Designing an antibody against the PpiC domain of PrsA

The target is the PpiC domain of the foldase protein PrsA from Clostridium botulinum.

Target sequence: PNTMNVSHILVKTEDEAKKVKKRLDAKEDFAKVAKEVSQDGSKDKGGLLGDISYSDSNLDPTFLKAAIALKEGAISNPVHTQFGYHIIKINS

The site combines strand residues, a helix residue and surrounding loops, with both hydrophobic and polar side chains. The binder is an antibody Fv made of heavy-chain (HC) and light-chain (LC) variable domains.

Starting design: VH: QITLKESGPTLVKPTQTLTLTCTVSGFSLTDYGVNWIRQPPGKALEWLGVIYPGDYKRYNAAFMSRLTITKDNSKNQVVLTMNNMDPVDTATYYCARMPPSVIPRPLDYWGQGTLVTVSS VL: DIQMTQSPSSLSASVGDRVTITCKASQDISDNLAWYQQKPGKAPKLLIYDASTRFTGVPDRFSGSGYGTDFTFTISSLQPEDIATYFCQQYKSYPLTFGQGTKLEIK

A model of the two together, with the target as the first chain:
Amino acid sequence: PNTMNVSHILVKTEDEAKKVKKRLDAKEDFAKVAKEVSQDGSKDKGGLLGDISYSDSNLDPTFLKAAIALKEGAISNPVHTQFGYHIIKINS
Amino acid sequence: QITLKESGPTLVKPTQTLTLTCTVSGFSLTDYGVNWIRQPPGKALEWLGVIYPGDYKRYNAAFMSRLTITKDNSKNQVVLTMNNMDPVDTATYYCARMPPSVIPRPLDYWGQGTLVTVSS
Amino acid sequence: DIQMTQSPSSLSASVGDRVTITCKASQDISDNLAWYQQKPGKAPKLLIYDASTRFTGVPDRFSGSGYGTDFTFTISSLQPEDIATYFCQQYKSYPLTFGQGTKLEIK
Repeated sequence: PNTMNVSHILVKTEDEAKKVKKRLDAKEDFAKVAKEVSQDGSKDKGGLLGDISYSDSNLDPTFLKAAIALKEGAISNPVHTQFGYHIIKINS
Repeated sequence: QITLKESGPTLVKPTQTLTLTCTVSGFSLTDYGVNWIRQPPGKALEWLGVIYPGDYKRYNAAFMSRLTITKDNSKNQVVLTMNNMDPVDTATYYCARMPPSVIPRPLDYWGQGTLVTVSS
Repeated sequence: DIQMTQSPSSLSASVGDRVTITCKASQDISDNLAWYQQKPGKAPKLLIYDASTRFTGVPDRFSGSGYGTDFTFTISSLQPEDIATYFCQQYKSYPLTFGQGTKLEIK
């Protein structure tokens, strides 16, 4: 069974998420941006969630579906869940 | 000041339905998840389930056939309903707050608990 | 389900002693481990989360370490008010599971 190593940044609004995406597309360090702006509990780990199974039942289904759709190294557009807006990165 | 307080009956008869209410203060149920945990006398804590800020719920599979967690955000209340109670369900029942995250987080504030005895 | 095994189940120590409690997970939980203190008749209190991070207001004498499956909780200099039962708890995956607890007494 395959896993993916996932990081993300959570913000409250779509506009904030778009700004995060823009900073990351400009090659700012993901972990640094996460520590600055993320509202998720993973903030202090630079947004790192760790290894997540493709069939993980612990995650929000919308988040999981979006993460599965990304290729290694990719950073998502804003993804809306019950928590707000996420920018998701697949590390490996 | 963050508080959680469990309330409900302290004695139920076998086969009856238990309803417990967790009343919260100092935070919003739209921002934090609330978990239910129980501790049978002399045994380890058992996680029962969680309700997330957006009303997603997760239940321990061992209890899910008879367990329901609901909430009313405007009343600051989370309600545990457990059907078909049995003497083995005698325990102290706690509610506890979980910080928001897409993954499970630690339970940062707990209620003091309420002992529920299931006996004929 | 991930099983959490604590040792010892009870412990007596003197004021000023260094106290160590261990917790072993049945599978890798990374650093997704919390330690709680529960005094008789009182609510559990979160002391340590993410294996080693002290929760707000927790005195420096409480610490935790570990990664993966083996975790240690330490009280560097035991105080009289530290009489309690201590629990570890994993939050890597649901269901959340707890160690059986360690009852700490002052002799």

Numbering is sequential along each chain. Binder residues carry HC or LC, and residues without a chain label belong to the target. All structures and changes in binding come from computation, and none has been checked by experiment. Each round makes substitutions in the reference, the best design so far, and is compared with it.

1. Would a variant with HC tyrosine 56 to valine, LC asparagine 32 to tyrosine and LC aspartate 50 to glutamine be a stronger or a weaker candidate for binding? Prediction: Weaker, it seems. In CDR-H2, HC position 56 trades contact with Pro61 for Gln82. LC Tyr32 hydrogen-bonds to the Leu49 backbone and LC Gln50 rests against Lys45, but HC Val102 in CDR-H3 shifts from His8 and Leu49 toward Asp60. That displacement may outweigh the gains, though no single substitution can be blamed. The starting design remains the reference.

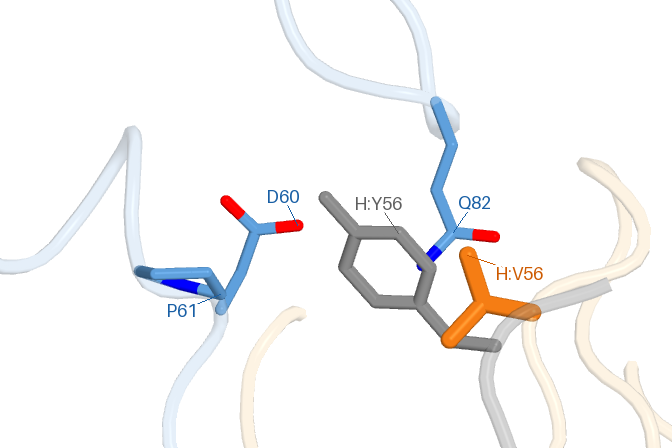
HC tyrosine 56 to valine near Asp60, Pro61 and Gln82, with the old side chain gray, the new one orange and target residues blue. Only one of the repeated predictions is pictured each time, with dashes for its possible hydrogen bonds; some don't hold up in repeat predictions, and the text doesn't count them.

2. Verdict on HC arginine 58 to lysine, HC arginine 105 to glycine and LC serine 93 to threonine? Prediction: Neutral. In CDR-H2, HC Arg58 hydrogen-bonds to the backbones of Ser57, Asn58 and Leu59, whereas lysine keeps only the Ser57 bond. HC Gly105 gives up a faint contact with Gly41, and LC Thr93 bonds to Asn58 as LC Tyr94 stops doing so. Gains and losses may cancel, and nothing is kept.

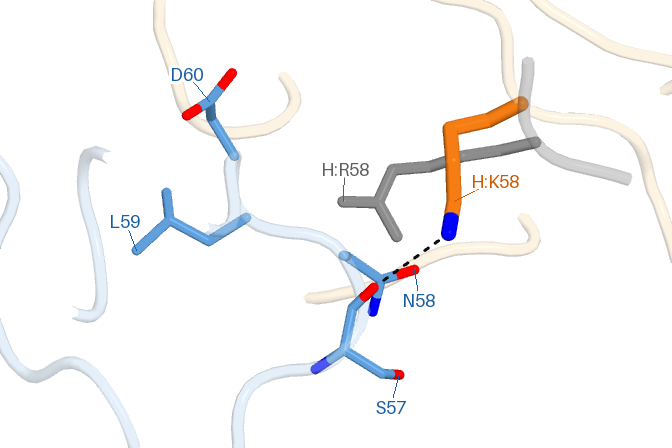
HC arginine 58 to lysine beside Ser57, Asn58, Leu59 and Asp60.

3. Good or bad for binding: HC arginine 58 to lysine alone? Prediction: Neither good nor bad. Lacking arginine's broad guanidinium group, lysine again bonds only to the Ser57 backbone. Elsewhere, HC Ile103 meets Leu59 and LC Lys92 bonds to the Asp51 backbone. Either these compensate or the lost bonds are worth little. Arginine stays.

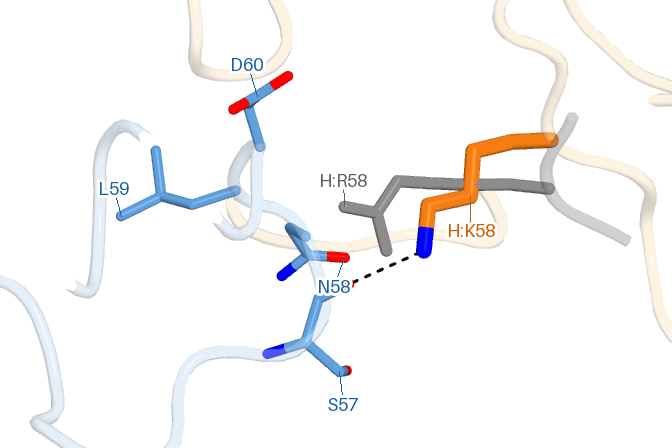
HC arginine 58 to lysine with the target stretch from Ser57 to Asp60.

4. Does binding get worse or better with HC aspartate 31 to asparagine, HC proline 53 to leucine and HC proline 100 to leucine? Prediction: Better, most likely. In CDR-H3, HC Pro100 only grazes the target, while leucine lies against Phe83 and forms a backbone-to-backbone hydrogen bond with Gly41. Replacing proline frees the backbone and supplies an amide hydrogen, which may help. HC Leu53 in CDR-H2 retains proline's contact with Phe83, and HC position 31 in CDR-H1 has no steady partner before or after. Credit cannot be divided, and all three enter the reference.

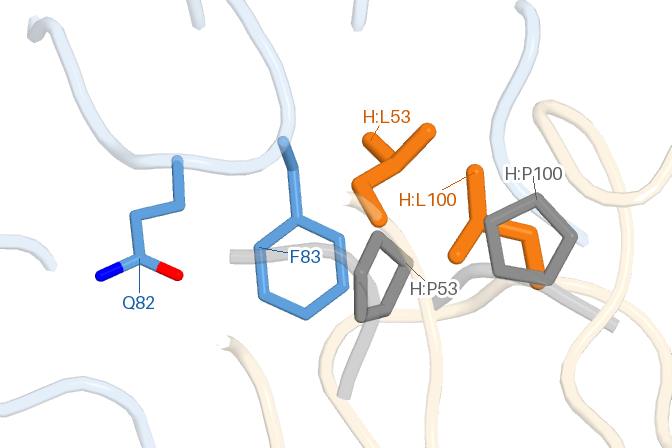
HC proline 100 to leucine and HC proline 53 to leucine near Gln82 and Phe83.

5. Is a variant with HC tyrosine 32 to serine, HC leucine 53 to proline and HC glycine 54 to lysine an improvement over the reference? Prediction: No, it's a step backward. HC Pro53 loses Phe83, although HC Lys54 reaches Gln82. HC position 32 has no lasting contact in either form. Lost packing or altered loop shape could be responsible, and the set is dropped.

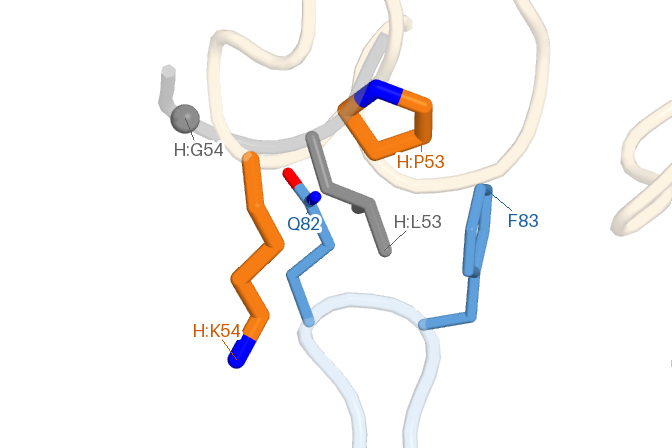
HC leucine 53 to proline and HC glycine 54 to lysine near Gln82 and Phe83.

6. How does binding shift, if at all, with HC leucine 100 to histidine? Prediction: It shifts downward. Histidine preserves the Gly41 bond and the Phe83 contact and even adds Leu10, so the contacts alone do not explain the decline. A polar ring may suit these hydrophobic neighbors less well than leucine, which stays.

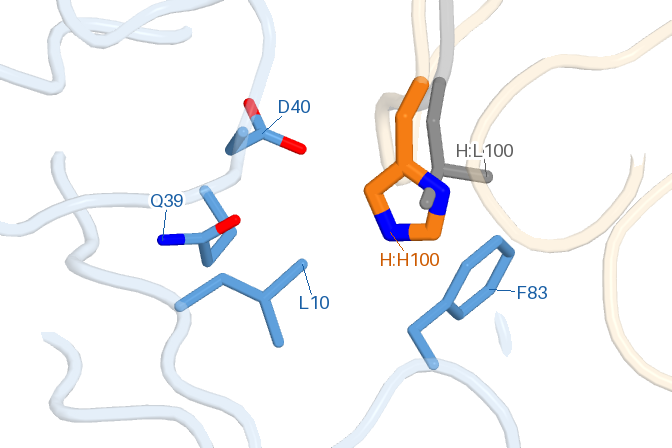
HC leucine 100 to histidine among Leu10, Gln39, Asp40 and Phe83.

7. Would HC leucine 53 to aspartate make a stronger or a weaker candidate? Prediction: Slightly weaker, it seems. Leucine leans on Phe83, while aspartate finds no steady partner. A negative charge may be unwelcome near that aromatic ring. The reference is unchanged.

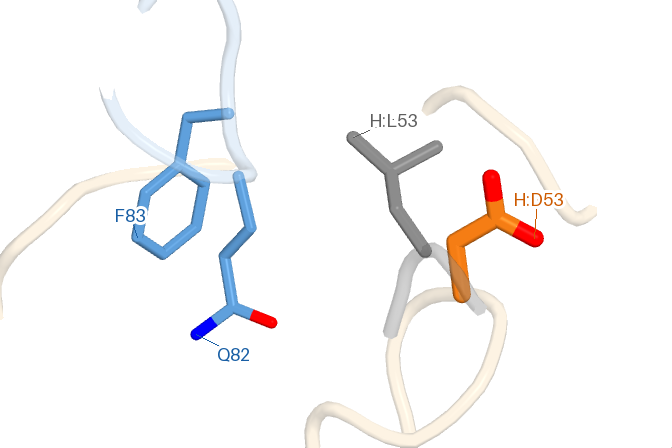
HC leucine 53 to aspartate beside Gln82 and Phe83.

8. Verdict on HC aspartate 55 to asparagine? Prediction: Neutral. This CDR-H2 aspartate merely brushes Gln82, and asparagine makes no stable contact, suggesting a peripheral position. A salt bridge between LC Asp50 and Lys45 also disappears without evident cost. The substitution is not kept.

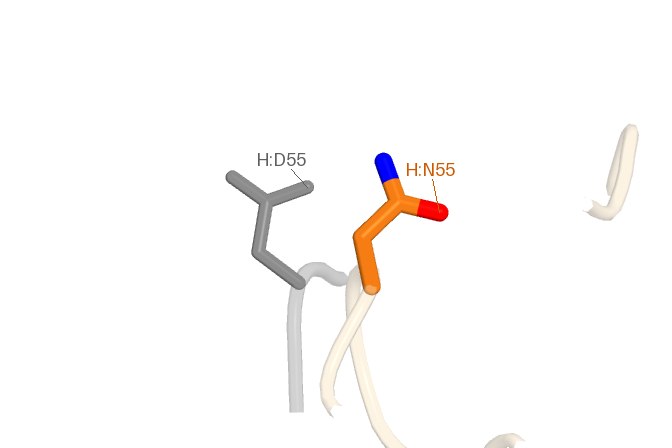
HC aspartate 55 to asparagine, with no target residue close enough to be drawn.

9. Good or bad for binding: HC arginine 58 to leucine? Prediction: Neither good nor bad. Leucine still touches Asn58, but its side chain cannot reproduce arginine's hydrogen bonds to the Ser57 and Asn58 backbones. Those bonds seem to offer little net benefit, perhaps because water can replace them. The reference stands.

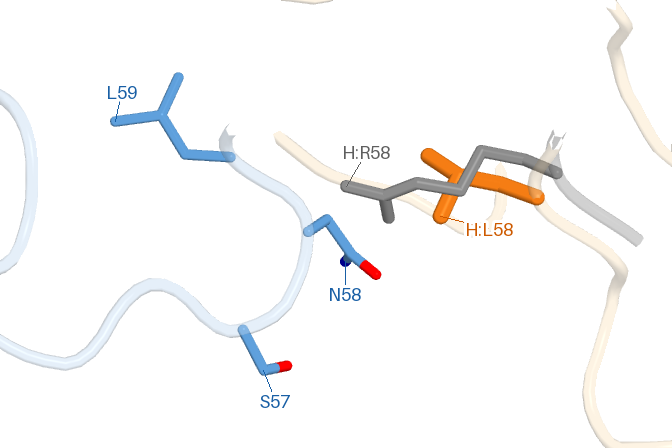
HC arginine 58 to leucine beside Ser57, Asn58 and Leu59.

10. Does binding get worse or better with LC aspartate 31 to tryptophan? Prediction: Better, most likely. In CDR-L1, a salt bridge with Lys45 gives way to a large ring lying across Lys45, Leu48, Leu49 and Gly50. Covering this largely nonpolar surface plausibly repays more than the ion pair does. LC Trp31, the only change here, joins the reference.

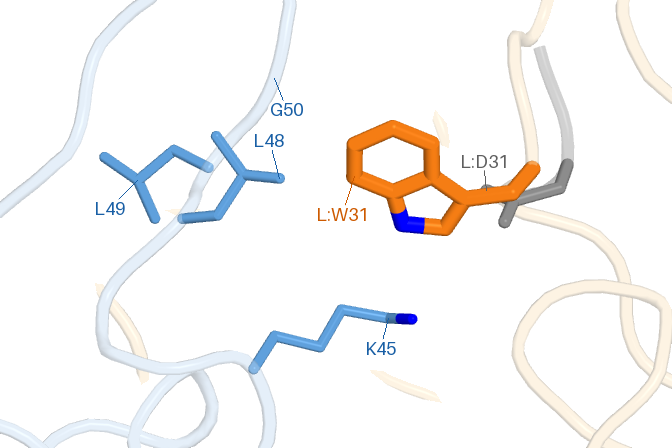
LC aspartate 31 to tryptophan with Lys45, Leu48, Leu49 and Gly50.

11. Is HC arginine 105 to leucine an improvement over the reference? Prediction: Yes, a slight improvement. Arginine at this CDR-H3 position hardly reaches Gly41, whereas leucine settles against it. Glycine leaves its backbone accessible, which may suit a compact nonpolar partner. Although HC Tyr52 loses contact with Phe83, HC Leu105 is carried forward.

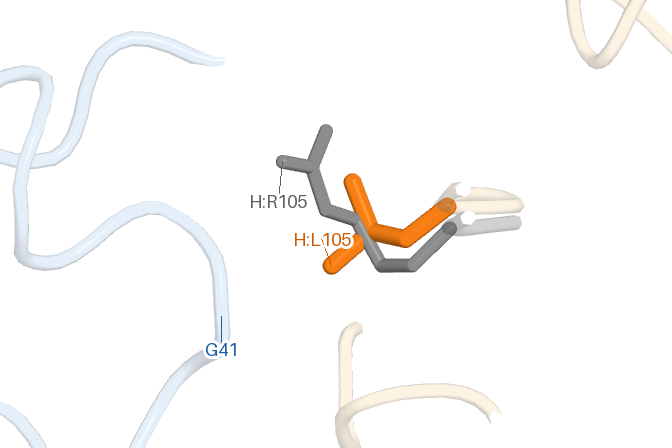
HC arginine 105 to leucine beside Gly41.

12. How does binding shift, if at all, with HC asparagine 31 to aspartate, HC leucine 53 to proline and HC leucine 105 to arginine? Prediction: It shifts downward. These reversions cost HC position 53 its contacts with Gln82 and Phe83 and loosen HC position 105 from Gly41. A new salt bridge from HC Asp31 to Lys12 apparently fails to compensate. None is kept.

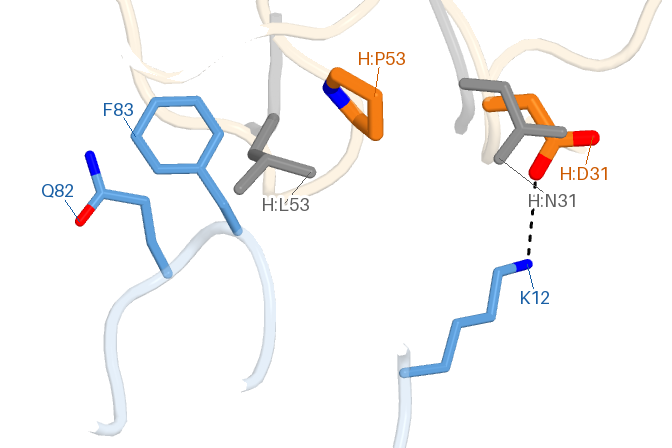
HC leucine 53 to proline and HC asparagine 31 to aspartate with Lys12, Gln82 and Phe83.

13. Would HC serine 101 to histidine make a stronger or a weaker candidate? Prediction: Far weaker, it seems. The small CDR-H3 serine hydrogen-bonds to Asp40. Histidine bonds to it through the backbone and presses against Asp40, Gly41, Ser42 and Leu49, while HC Ile103 loses Leu49 and HC Leu105 loses Gly41. The ring probably crowds a tight space and pushes its neighbors off the target. Serine stays.

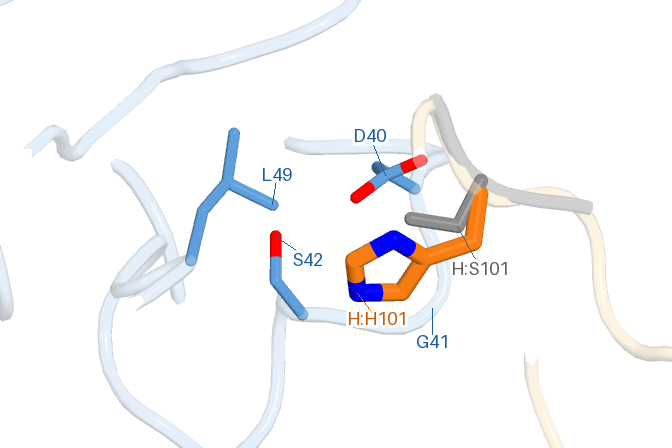
HC serine 101 to histidine among Asp40, Gly41, Ser42 and Leu49.

14. Verdict on HC arginine 58 to lysine in the present reference? Prediction: Slightly detrimental. Arginine now bonds to the Asn58 side chain as well as the Ser57 and Asn58 backbones, while lysine only skims Asn58. LC Trp31 also slips from Gly50, and LC Asp50 loses its packing against Lys45. The contrast with round 3 suggests that the surrounding design matters. Lysine is set aside.

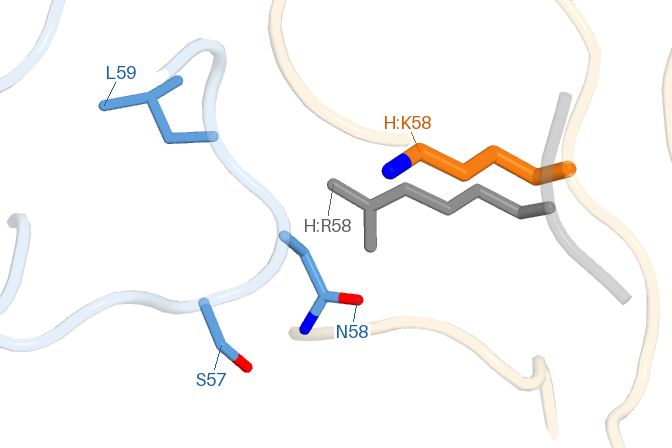
HC arginine 58 to lysine near Ser57, Asn58 and Leu59.

15. Good or bad for binding: HC arginine 58 to glutamine? Prediction: Neither good nor bad. Glutamine surrenders the same hydrogen bonds as lysine and scarcely meets Asn58, but the LC contacts survive. This hints that the small penalty in round 14 arises from those indirect losses. The reference keeps arginine.

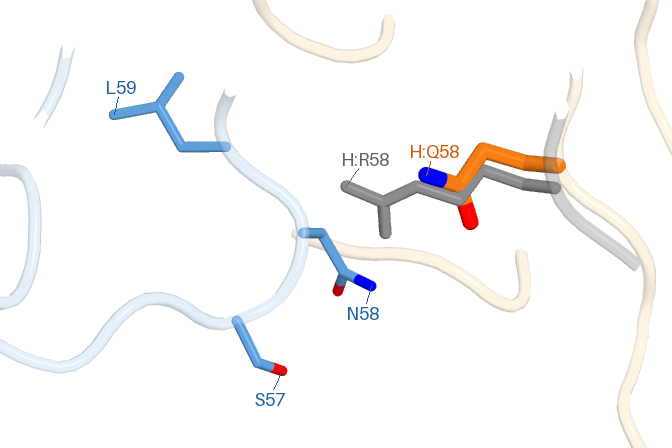
HC arginine 58 to glutamine near Ser57, Asn58 and Leu59.

16. Does binding get worse or better with HC leucine 53 to proline, HC leucine 105 to glycine and LC serine 93 to threonine? Prediction: Worse, most likely. HC Pro53 leaves Phe83 and only grazes Gln82, and HC Gly105 has no side chain to lay against Gly41. LC Thr93 gains a hydrogen bond to Asn58 as LC Tyr94 loses its own. Reduced packing is a plausible cause, though no substitution is isolated. The set is discarded.

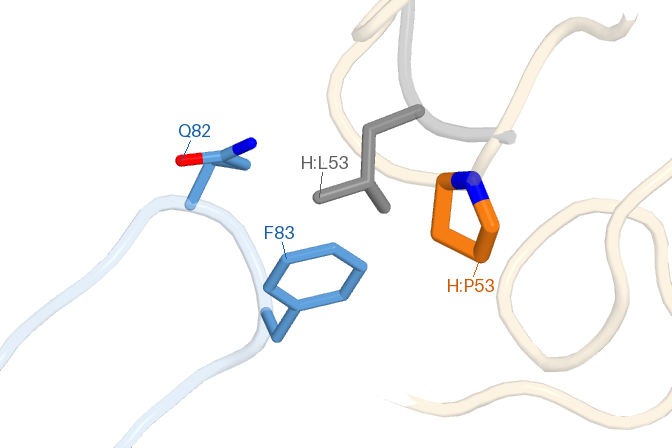
HC leucine 53 to proline beside Gln82 and Phe83.

17. Is LC serine 93 to tryptophan an improvement over the reference? Prediction: No, it's on par. Serine in CDR-L3 lightly touches Asn58, and tryptophan manages only glancing contact with Asp56 and Asn58. A large ring seems to add little without a surface to cover. Serine remains.

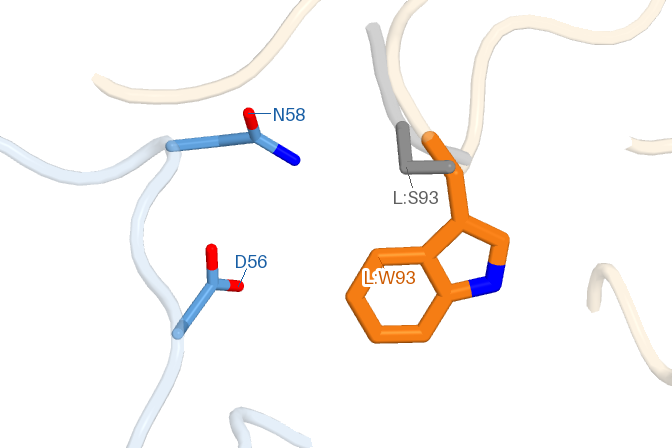
LC serine 93 to tryptophan near Asp56 and Asn58.

18. How does binding shift, if at all, with HC tyrosine 56 to phenylalanine? Prediction: It doesn't shift appreciably. Without the hydroxyl, the hydrogen bond to the Asn58 backbone is gone, and the ring leaves Phe83. HC Tyr52 picks up contact with Phe83, possibly making up the difference. Tyrosine is retained.

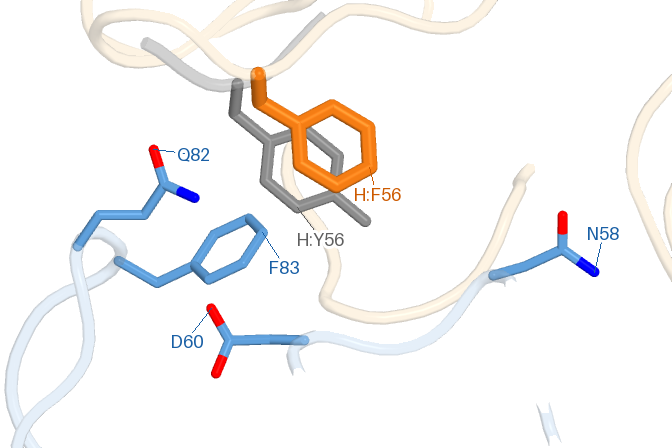
HC tyrosine 56 to phenylalanine with Asn58, Asp60, Gln82 and Phe83.

19. Would HC leucine 53 to asparagine make a stronger or a weaker candidate? Prediction: Neither; it seems equivalent. Asparagine loses leucine's contacts with Gln82 and Phe83, so that packing appears dispensable. Aspartate's slight penalty may therefore reflect its charge, and the setbacks involving proline may reflect backbone restriction or the accompanying substitutions. Leucine stays.

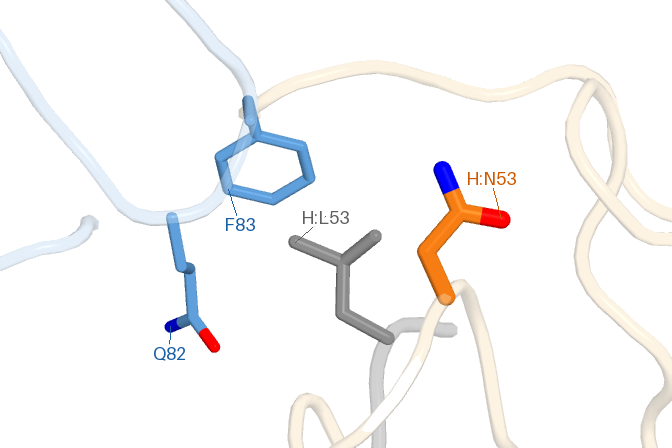
HC leucine 53 to asparagine beside Gln82 and Phe83.

The best design overall is the reference set in round 11, which is predicted to bind far better than the start and has a confidently modelled interface. It carries HC aspartate 31 to asparagine, HC proline 53 to leucine, HC proline 100 to leucine, HC arginine 105 to leucine and LC aspartate 31 to tryptophan.

Final design: VH: QITLKESGPTLVKPTQTLTLTCTVSGFSLTNYGVNWIRQPPGKALEWLGVIYLGDYKRYNAAFMSRLTITKDNSKNQVVLTMNNMDPVDTATYYCARMPLSVIPLPLDYWGQGTLVTVSS VL: DIQMTQSPSSLSASVGDRVTITCKASQDISWNLAWYQQKPGKAPKLLIYDASTRFTGVPDRFSGSGYGTDFTFTISSLQPEDIATYFCQQYKSYPLTFGQGTKLEIK

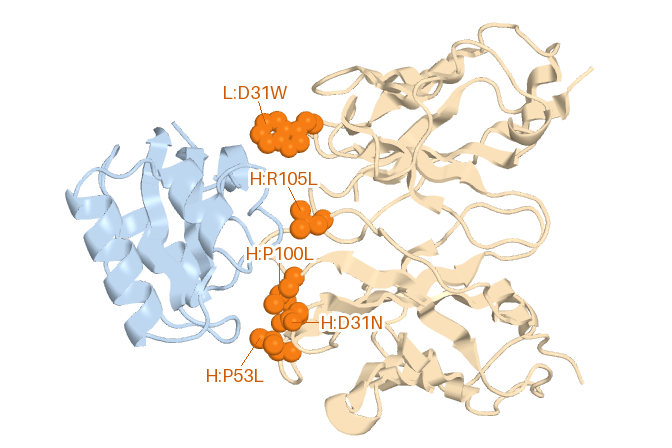
The whole final complex, with the target pale blue, the binder pale orange and side chains that differ from the start as orange spheres.

The predictions favor an interface centered on CDR-H3. HC Leu100 lies against Phe83 while its backbone bonds to Gly41, and a small HC Ser101 bonds to Asp40. HC Val102 sits among His8, Leu49, Leu59, Phe63 and Phe83, with HC Ile103 also against Leu49; neither is ever substituted, so their importance is inferred from contacts. Leucine at HC position 105 adds a slight predicted gain beside Gly41.

The clearest predicted gain from a single substitution is tryptophan at LC position 31, facing the stretch from Lys45 to Gly50, although only its Gly50 contact persists in the final model. Around it, LC Asp50 pairs with Lys45, LC Lys92 bonds to the Asp51 backbone and LC Tyr94 engages Asn58. CDR-H2 is more forgiving: HC position 53 accepts leucine or asparagine, HC position 56 tyrosine or phenylalanine, and HC position 58 arginine, leucine or glutamine.

The predictions argue most strongly against bulky histidine at HC position 101, plainly against histidine at HC position 100, and mildly against aspartate at HC position 53 or, in the final setting, lysine at HC position 58. Proline at HC position 53 is suspect but never tested alone. Overall, they favor nonpolar side chains that cover available target surface while leaving CDR-H3 seated.